The surface this binder covers is an exposed strand of a DNA cytosine methyltransferase from Eubacteriales, together with a neighbouring patch rich in aromatic and aliphatic side chains. The binder, a 91-residue miniprotein, lays its fourth strand along the target's strand and its second helix across the patch.

Target sequence: MGITVLSLFDGISCGQIALERAGIKVDRYYASEIKKCAIETTMRNYPGTIQIGDVRKAWYNDGILHTENGDFNVGKN

Starting binder: GREYIYREKGGVRLVADDEGISFLARVSPDLAVIIRGPRPPTPETLEAAEKRFDKIARKIAEKRKSSDEDDLLSELLRLALELANEIRKAA

The predicted pose of the binder on its target:
């Protein structure tokens, strides 16, 4: 069973690379990034990444992460 | 990337490498939050990051005592915005 990761200021997703190298299974990876070229690099390498946009427009309530790109159940156990 | 600094305290990890400064916080067994600085570290930003690490770790420990996961994640988002603003000023 893997984890959910919320990566703020994700860049080119070096966080996903580090998690892979550490052998940590990631079920869902939410990335906050606004630079188009970084987003494109991330999506090329990790097409399953969920881009949530500008972290300044994100807020959290009762298990739901509200973003400019949609609302996501980031859950809890 | 290559690590220059590694600190871990209260469920928060601080990593600095040639790609930047990162905080990793385990909100719960199933959820982790990564907060990444946008720039390669300098002596000034590394010192600032260590001070912020201590503050963040204390706040997270306080929120974990309340057992309010929603409040913890909201606090981490707020701290991420504070960190981003401070890094932009220092850079």
């Amino acid at each position: 069973m893997g984890i959910t990761v919320l990566s703020l200021f994700d860049g080119i997703s070096c966080g996903q690379i580090a998690l892979e190298r550490a052998g940590i299974k990631v079920d869902r990876y939410y990335a906050s990034e606004i630079k188009k070229c970084a987003i494109e690099t991330t999506m090329r390498n990790y097409p399953g990444t969920i881009q949530i946009g500008d972290v300044r427009k994100a807020w959290y309530n009762d298990g739901i992460l509200h973003t400019e790109n949609g609302d996501f159940n980031v859950g809890k156990n | 990337g290559r690590e220059y600094i590694y600190r871990e305290k209260g469920g928060v990890r601080l990593v600095a490498d040639d790609e930047g400064i990162s905080f990793l916080a385990r909100v719960s067994p199933d959820l982790a939050v990564i907060i990444r600085g946008p720039r390669p570290p300098t002596p000034e930003t590394l010192e600032a990051a260590e001070k912020r690490f201590d503050k963040i770790a204390r706040k997270i420990a306080e929120k974990r005592k309340s057992s309010d996961e929603d409040d913890l994640l909201s606090e981490l988002l707020r701290l991420a915005l504070e960190l981003a603003n401070e890094i932009r000023k220092a850079a």

All structures and outcomes here are computed, and none has been tested experimentally. Each step makes a pair of substitutions in the incumbent, the best design so far.

We begin with leucine 73 to isoleucine and arginine 88 to histidine, both in the binder's second helix. Leu73 rests against target Tyr60, while Arg88 has no lasting contact. Does the variant bind more tightly or more loosely than the incumbent?

Prediction: Neither; it binds about as well, and the incumbent stays. Ile73 still meets Tyr60 and His88 remains uninvolved. The ring seems to accept either hydrophobic isomer.

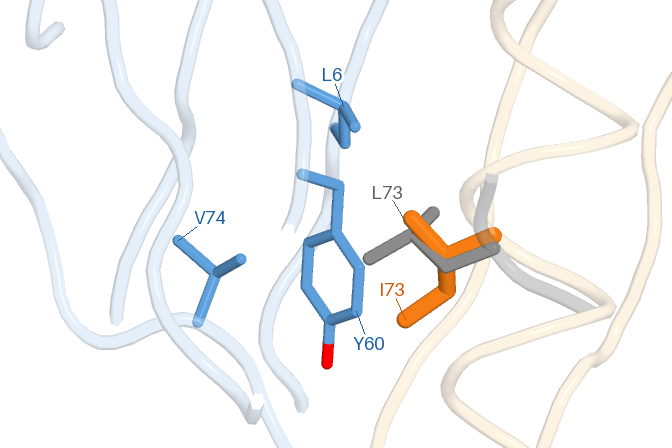
Leucine 73 to isoleucine near target Leu6, Tyr60 and Val74, with the old side chain gray, the new one orange and the target's residues blue. Here and below, any dashes link polar atoms that lie close in one sampled model; the text goes by what most predictions agree on, which may be fewer bonds.

Next come aspartate 30 to asparagine and threonine 42 to serine, both in loops. Asp30 hydrogen-bonds to target Thr4, backbone to backbone; Thr42 makes no regular contact. Does this weaken or strengthen the grip?

Prediction: The grip is essentially unchanged, so neither is kept. Asn30 makes the same backbone bond, which needs no particular side-chain charge, and Ser42 adds no contact.

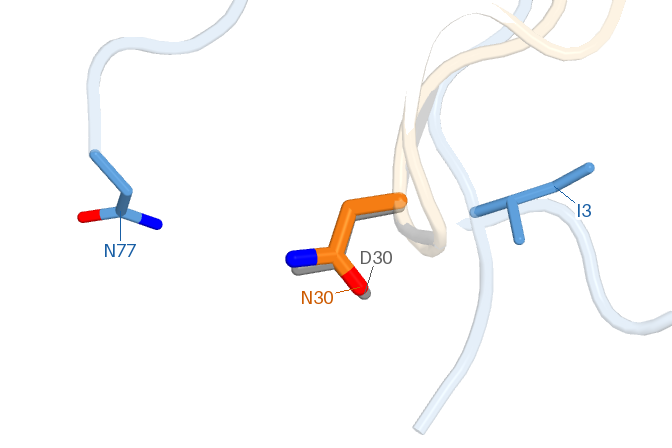
Aspartate 30 to asparagine, with target Ile3 and Asn77.

Consider arginine 26 to histidine with aspartate 30 to proline. Arg26, in the third strand, grazes target Ile3, and Asp30 bonds to target Thr4. In what direction, if any, does binding move?

Prediction: Sharply downward, and the variant is dropped. It cannot be placed reliably on the target, leaving no contacts to read. Proline lacks an amide hydrogen and restricts the backbone, so it may spoil the strand pairing, though His26 could contribute.

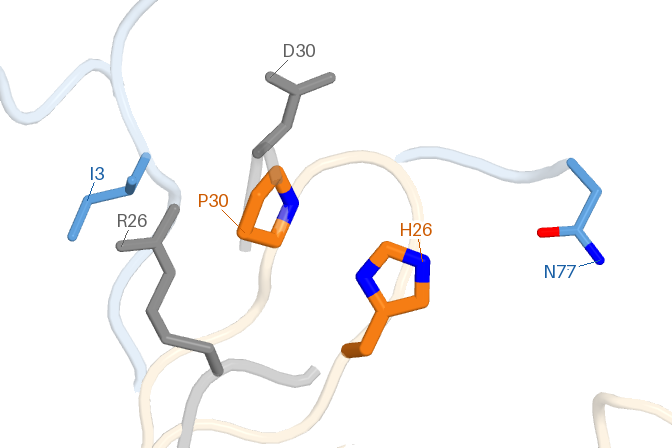
Aspartate 30 to proline and arginine 26 to histidine, with target Ile3 and Asn77.

Now take arginine 36 to asparagine and glutamate 75 to alanine. Arg36, in the fourth strand, pairs its backbone with target Leu8 and leans on Phe9; helical Glu75 does not engage the target. Is binding tighter or looser?

Prediction: Tighter, and this becomes the incumbent. Asn36 keeps those contacts and adds hydrogen bonds to target Ser7 and the Leu8 backbone. A short amide plausibly suits polar groups so close by, although Ala75, still without contact, may help by favoring the helix.

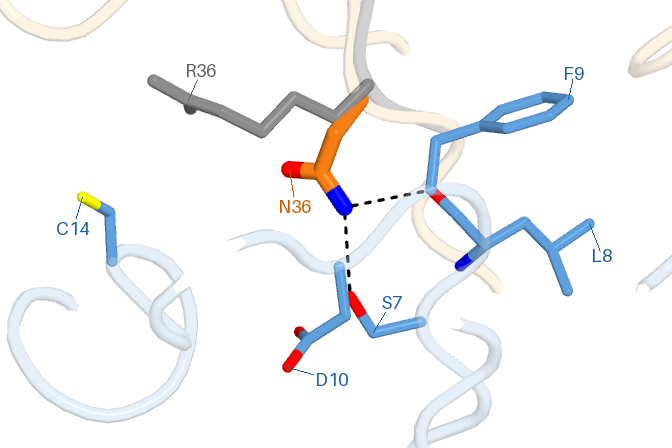
Arginine 36 to asparagine, with target Ser7, Leu8, Phe9, Asp10 and Cys14.

Isoleucine 35, in the pairing strand, lies against target Phe9, and helical glutamate 69 brushes target Tyr60 and Lys76. Do isoleucine 35 to valine and glutamate 69 to tryptophan weaken or strengthen the hold?

Prediction: They weaken it and are discarded. Val35 still reaches Phe9, while Trp69 only skims Tyr60. The smaller valine may cover less, or the tryptophan may sacrifice a useful charge without gaining a snug fit.

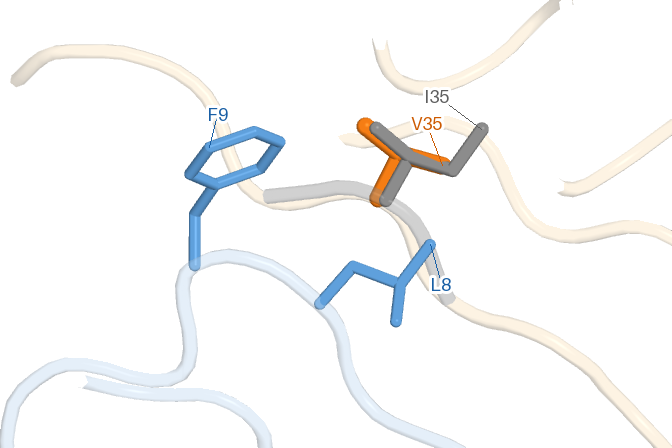
Isoleucine 35 to valine, with target Leu8 and Phe9.

The next step is isoleucine 34 to alanine with leucine 77 to methionine. Strand residue Ile34 touches target Val5 and Ser7 and pairs with the backbone of Leu6 and Leu8; helical Leu77 nestles against target Leu8 and Trp59. Which way does binding go?

Prediction: Downward, so the incumbent stands. Ala34 retains the backbone bonds and Ser7 but loses Val5, and Met77 trades its predecessor's partners for target Ala58. Either loss of hydrophobic contact could be responsible.

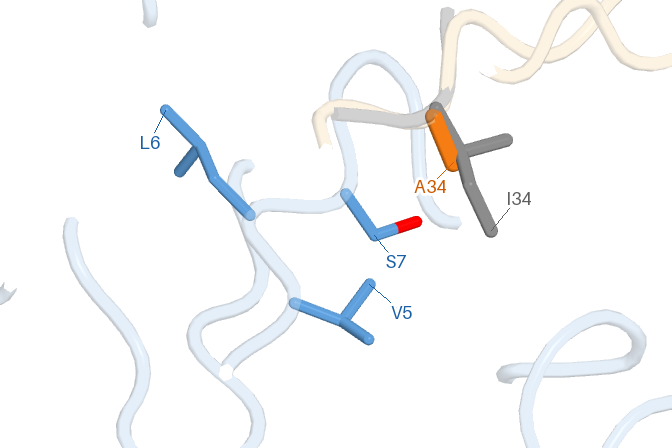
Isoleucine 34 to alanine, with target Val5, Leu6 and Ser7.

Try glutamate 19 to serine and alanine 80 to glycine. Glu19, in a loop, just reaches target Cys14, and helical Ala80 sits against target Phe9. Does the variant bind more tightly or more loosely?

Prediction: About as well, and it is not adopted. Ser19 loses touch with the target, Gly80 only grazes Leu8 and Phe9, and binder Ile35 slips off Phe9. These losses do not explain the level result.

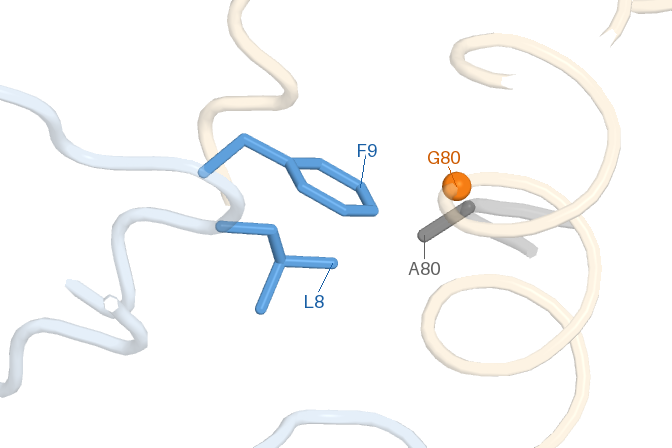
Alanine 80 to glycine, with target Leu8 and Phe9.

Binder Asn36 hydrogen-bonds to target Ser7 and Leu8 and touches Phe9, while Leu77 contacts target Leu8 and Trp59. What do asparagine 36 to phenylalanine and leucine 77 to valine do to the grip?

Prediction: They weaken it greatly and are rejected. Phe36 keeps the backbone pairing and meets target Phe9 and Gly15, but its ring cannot make the amide's hydrogen bonds. Val77 merely brushes target Val55 and Ala58. Binder Ile35 gains Leu8 as Ile34 loses Ser7. Lost polar bonds and a shorter reach at 77 probably both matter.

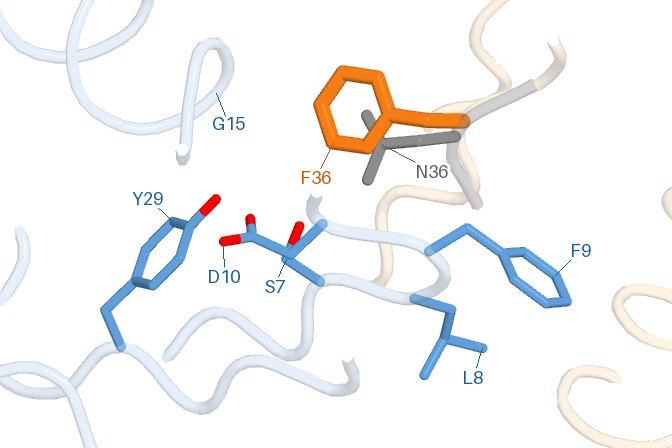
Asparagine 36 to phenylalanine, with target Ser7, Leu8, Phe9, Asp10 and Gly15.

Turn to serine 67 to glycine and leucine 73 to methionine. Ser67 is a loop residue with no persistent contact, and Leu73 rests on target Tyr60. In what direction, if any, does binding move?

Prediction: Upward, giving a new incumbent. Met73 stays on Tyr60, and Gly67 makes no contact. Binder Glu69 now lies against Tyr60 and hydrogen-bonds to it, while Asp70 shifts from Tyr60 to target Asn61 and escapes a close like-charge encounter with Asp62. A flexible methionine, a freer loop or both may let the helix settle.

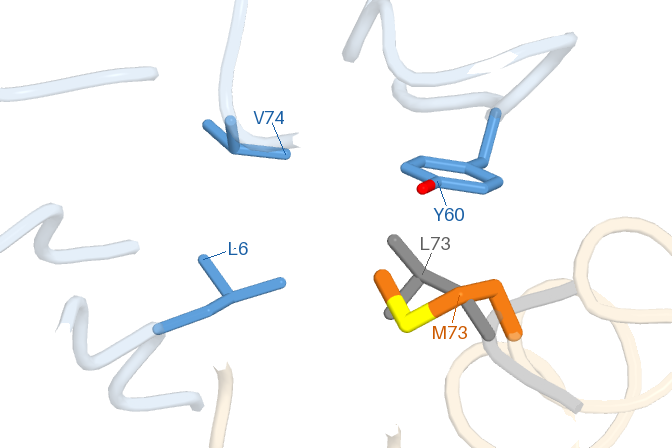
Leucine 73 to methionine, with target Leu6, Tyr60 and Val74.

Now come leucine 31 to histidine and arginine 39 to leucine. Strand residue Leu31 contacts target Thr4 and Val74, and loop residue Arg39 brushes target Cys14. Is binding tighter or looser?

Prediction: Looser, so both are set aside. His31 keeps Thr4 and hydrogen-bonds to the backbone of target Val74 and Gly75; Leu39 loses contact. Binder Ser28 and Glu69 meet target Asn77, but Glu69 leaves Tyr60. The new bonds apparently fail to repay what is lost.

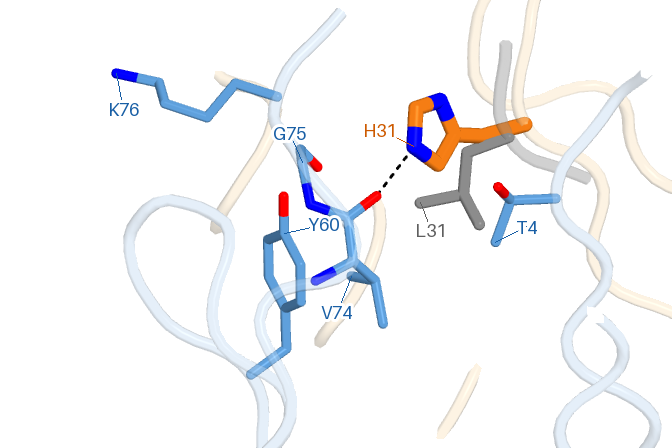
Leucine 31 to histidine, with target Thr4, Tyr60, Val74, Gly75 and Lys76.

Loop residue Pro29 lightly touches target Ile3, and helical Asn85 has no regular partner on the target. Do proline 29 to glutamate and asparagine 85 to glutamate weaken or strengthen the grip?

Prediction: They strengthen it, and both pass into the incumbent. Glu29 still only grazes Ile3 and Glu85 gains no partner, so the contacts offer no explanation. The benefit may lie in the binder's own fold.

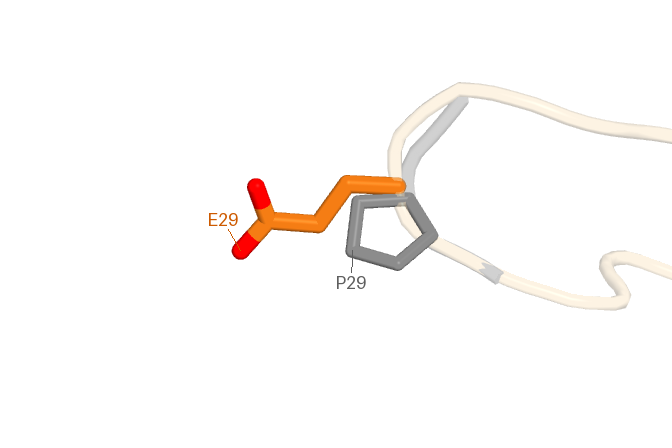
Proline 29 to glutamate, with no target residue near enough to draw.

Next, valine 15 to leucine accompanies aspartate 30 to asparagine. Val15, in the second strand, does not engage the target, while Asp30 bonds to target Thr4. Which way does binding shift?

Prediction: Downward, and the incumbent holds. Asn30 preserves the backbone bond and Leu15 skims target Ala18. Binder Leu31 gains target Tyr60, but Leu77 loses Trp59. Since Asn30 was tolerated earlier, the bulkier Leu15 is the likelier cause, though the background has changed.

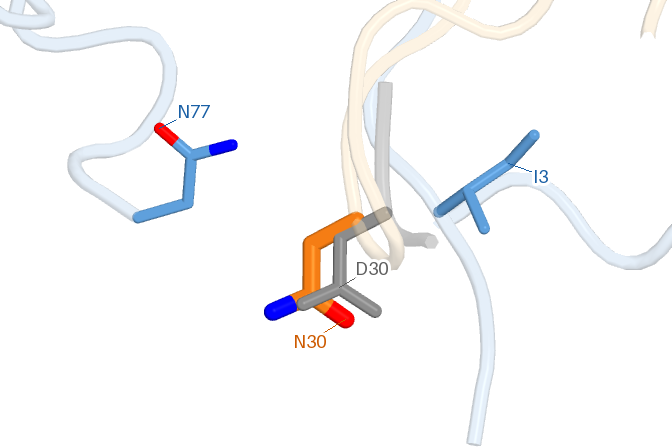
Aspartate 30 to asparagine, with target Ile3 and Asn77.

Take isoleucine 5 to valine with alanine 80 to glycine. Ile5, in the first strand, has no lasting target contact, and Ala80 now lies against target Leu8. Does the variant bind more tightly or more loosely?

Prediction: More loosely, and it is dropped. Val5 makes no contact, and Gly80 only grazes Leu8 and Phe9. Glycine removes a methyl group and can loosen a helix, but it was tolerated before, so Val5 or the changed background may matter.

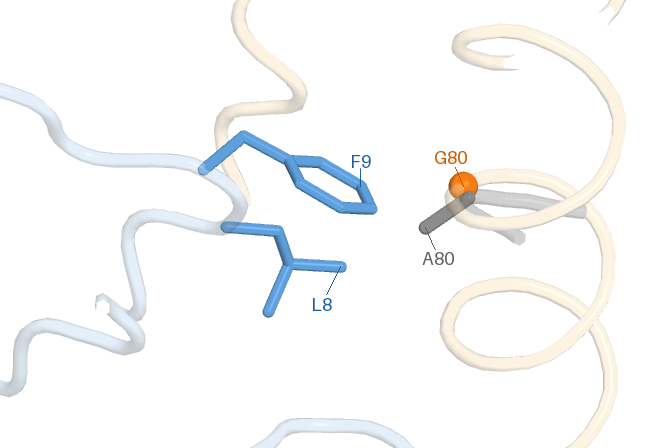
Alanine 80 to glycine, with target Leu8 and Phe9.

Here aspartate 30 to asparagine is paired with methionine 73 to arginine. Asp30 bonds to the backbone of target Thr4, and Met73 covers target Tyr60. Is the grip weakened or strengthened?

Prediction: Greatly weakened, leaving the incumbent in place. Asn30 keeps its bond, and Arg73 touches Tyr60 and hydrogen-bonds to the backbone of target Gly75. Binder Ser74 and Leu77 gain Tyr60 and Leu81 gains Leu8, but Glu69 leaves Tyr60 and Arg39 leaves Cys14. A charge seems ill suited where hydrophobic residues have served, although Asn30 may share the blame.

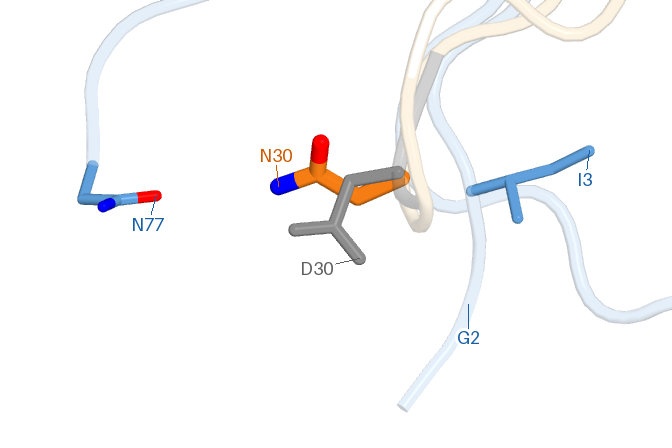
Aspartate 30 to asparagine, with target Gly2, Ile3 and Asn77.

Consider glutamate 19 to lysine and aspartate 70 to glutamate. Glu19 now brushes target Arg21, while helical Asp70 hydrogen-bonds to target Asn61 and the Asp62 backbone. In what direction, if any, does binding move?

Prediction: Downward, so neither is retained. Glu70 touches Tyr60 and still bonds to Asn61, but misses the Asp62 backbone, perhaps because it is too long. Lys19 grazes Cys14 and Arg21, whose like charge may also hurt.

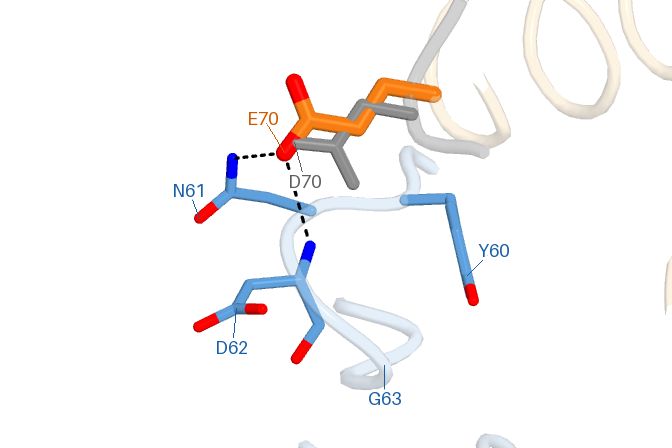
Aspartate 70 to glutamate, with target Tyr60, Asn61, Asp62 and Gly63.

Now try aspartate 70 to methionine with leucine 76 to phenylalanine. Asp70 bonds to target Asn61 and Asp62, and Leu76, in the same helix, skims target Leu8. Is binding tighter or looser?

Prediction: Far looser, and the variant is rejected. Met70 lies against Tyr60, Asn61 and Asp62 without hydrogen-bonding, and Phe76 still only skims Leu8. Binder Met73 gains target Leu6, but Glu69 leaves Tyr60 and Arg88 nears the like-charged target Arg56. Losing the polar attachments is a likely cause, with the bulk of Phe76 another possibility.

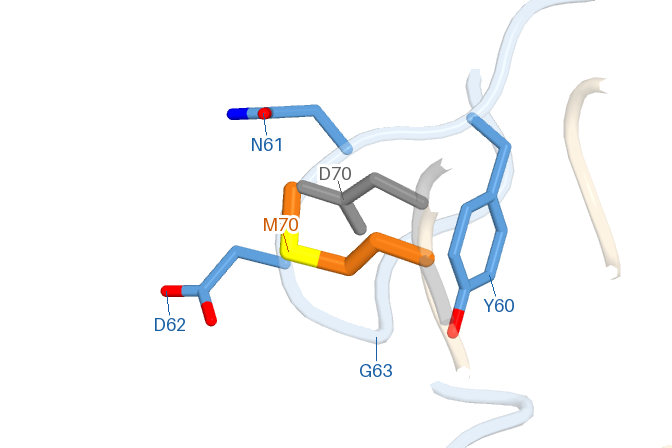
Aspartate 70 to methionine, with target Tyr60, Asn61, Asp62 and Gly63.

The best design overall carries Glu29, Asn36, Gly67, Met73, Ala75 and Glu85. It is predicted to bind far better than the starting binder, with a confidently modelled interface.

Final binder: GREYIYREKGGVRLVADDEGISFLARVSEDLAVIINGPRPPTPETLEAAEKRFDKIARKIAEKRKSGDEDDLMSALLRLALELAEEIRKAA

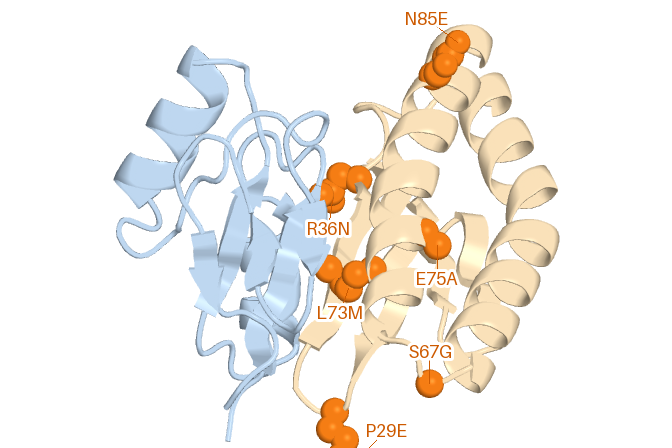
The final complex, with the target pale blue, the binder pale orange and the side chains that differ from the start as orange spheres.

The predictions favor a binder strand, at positions 30 to 36, that pairs its backbone with target Thr4, Leu6 and Leu8. It does best with sizeable hydrophobic side chains at 31 and 33 to 35, and with asparagine at 36 to reach target Ser7 and the Leu8 backbone.

Along the helix, they favor an uncharged, hydrophobic residue at 73 against target Tyr60, methionine in the best design, and leucine at 77 against Leu8 and Trp59. Binder Ala80, Leu81 and Ala84 complete the cover over target Leu8, Phe9, Val55 and Arg56. The helix's near end prefers polar partners: glutamate at 69 for target Tyr60, and the short aspartate at 70 for Asn61 and the Asp62 backbone.

Because substitutions came in pairs, individual blame remains an inference. Still, the predictions argue against proline at 30, a charge at 73, smaller side chains at 34 or 77, and hydrophobic replacements for the hydrogen-bonding residues at 36, 69 and 70.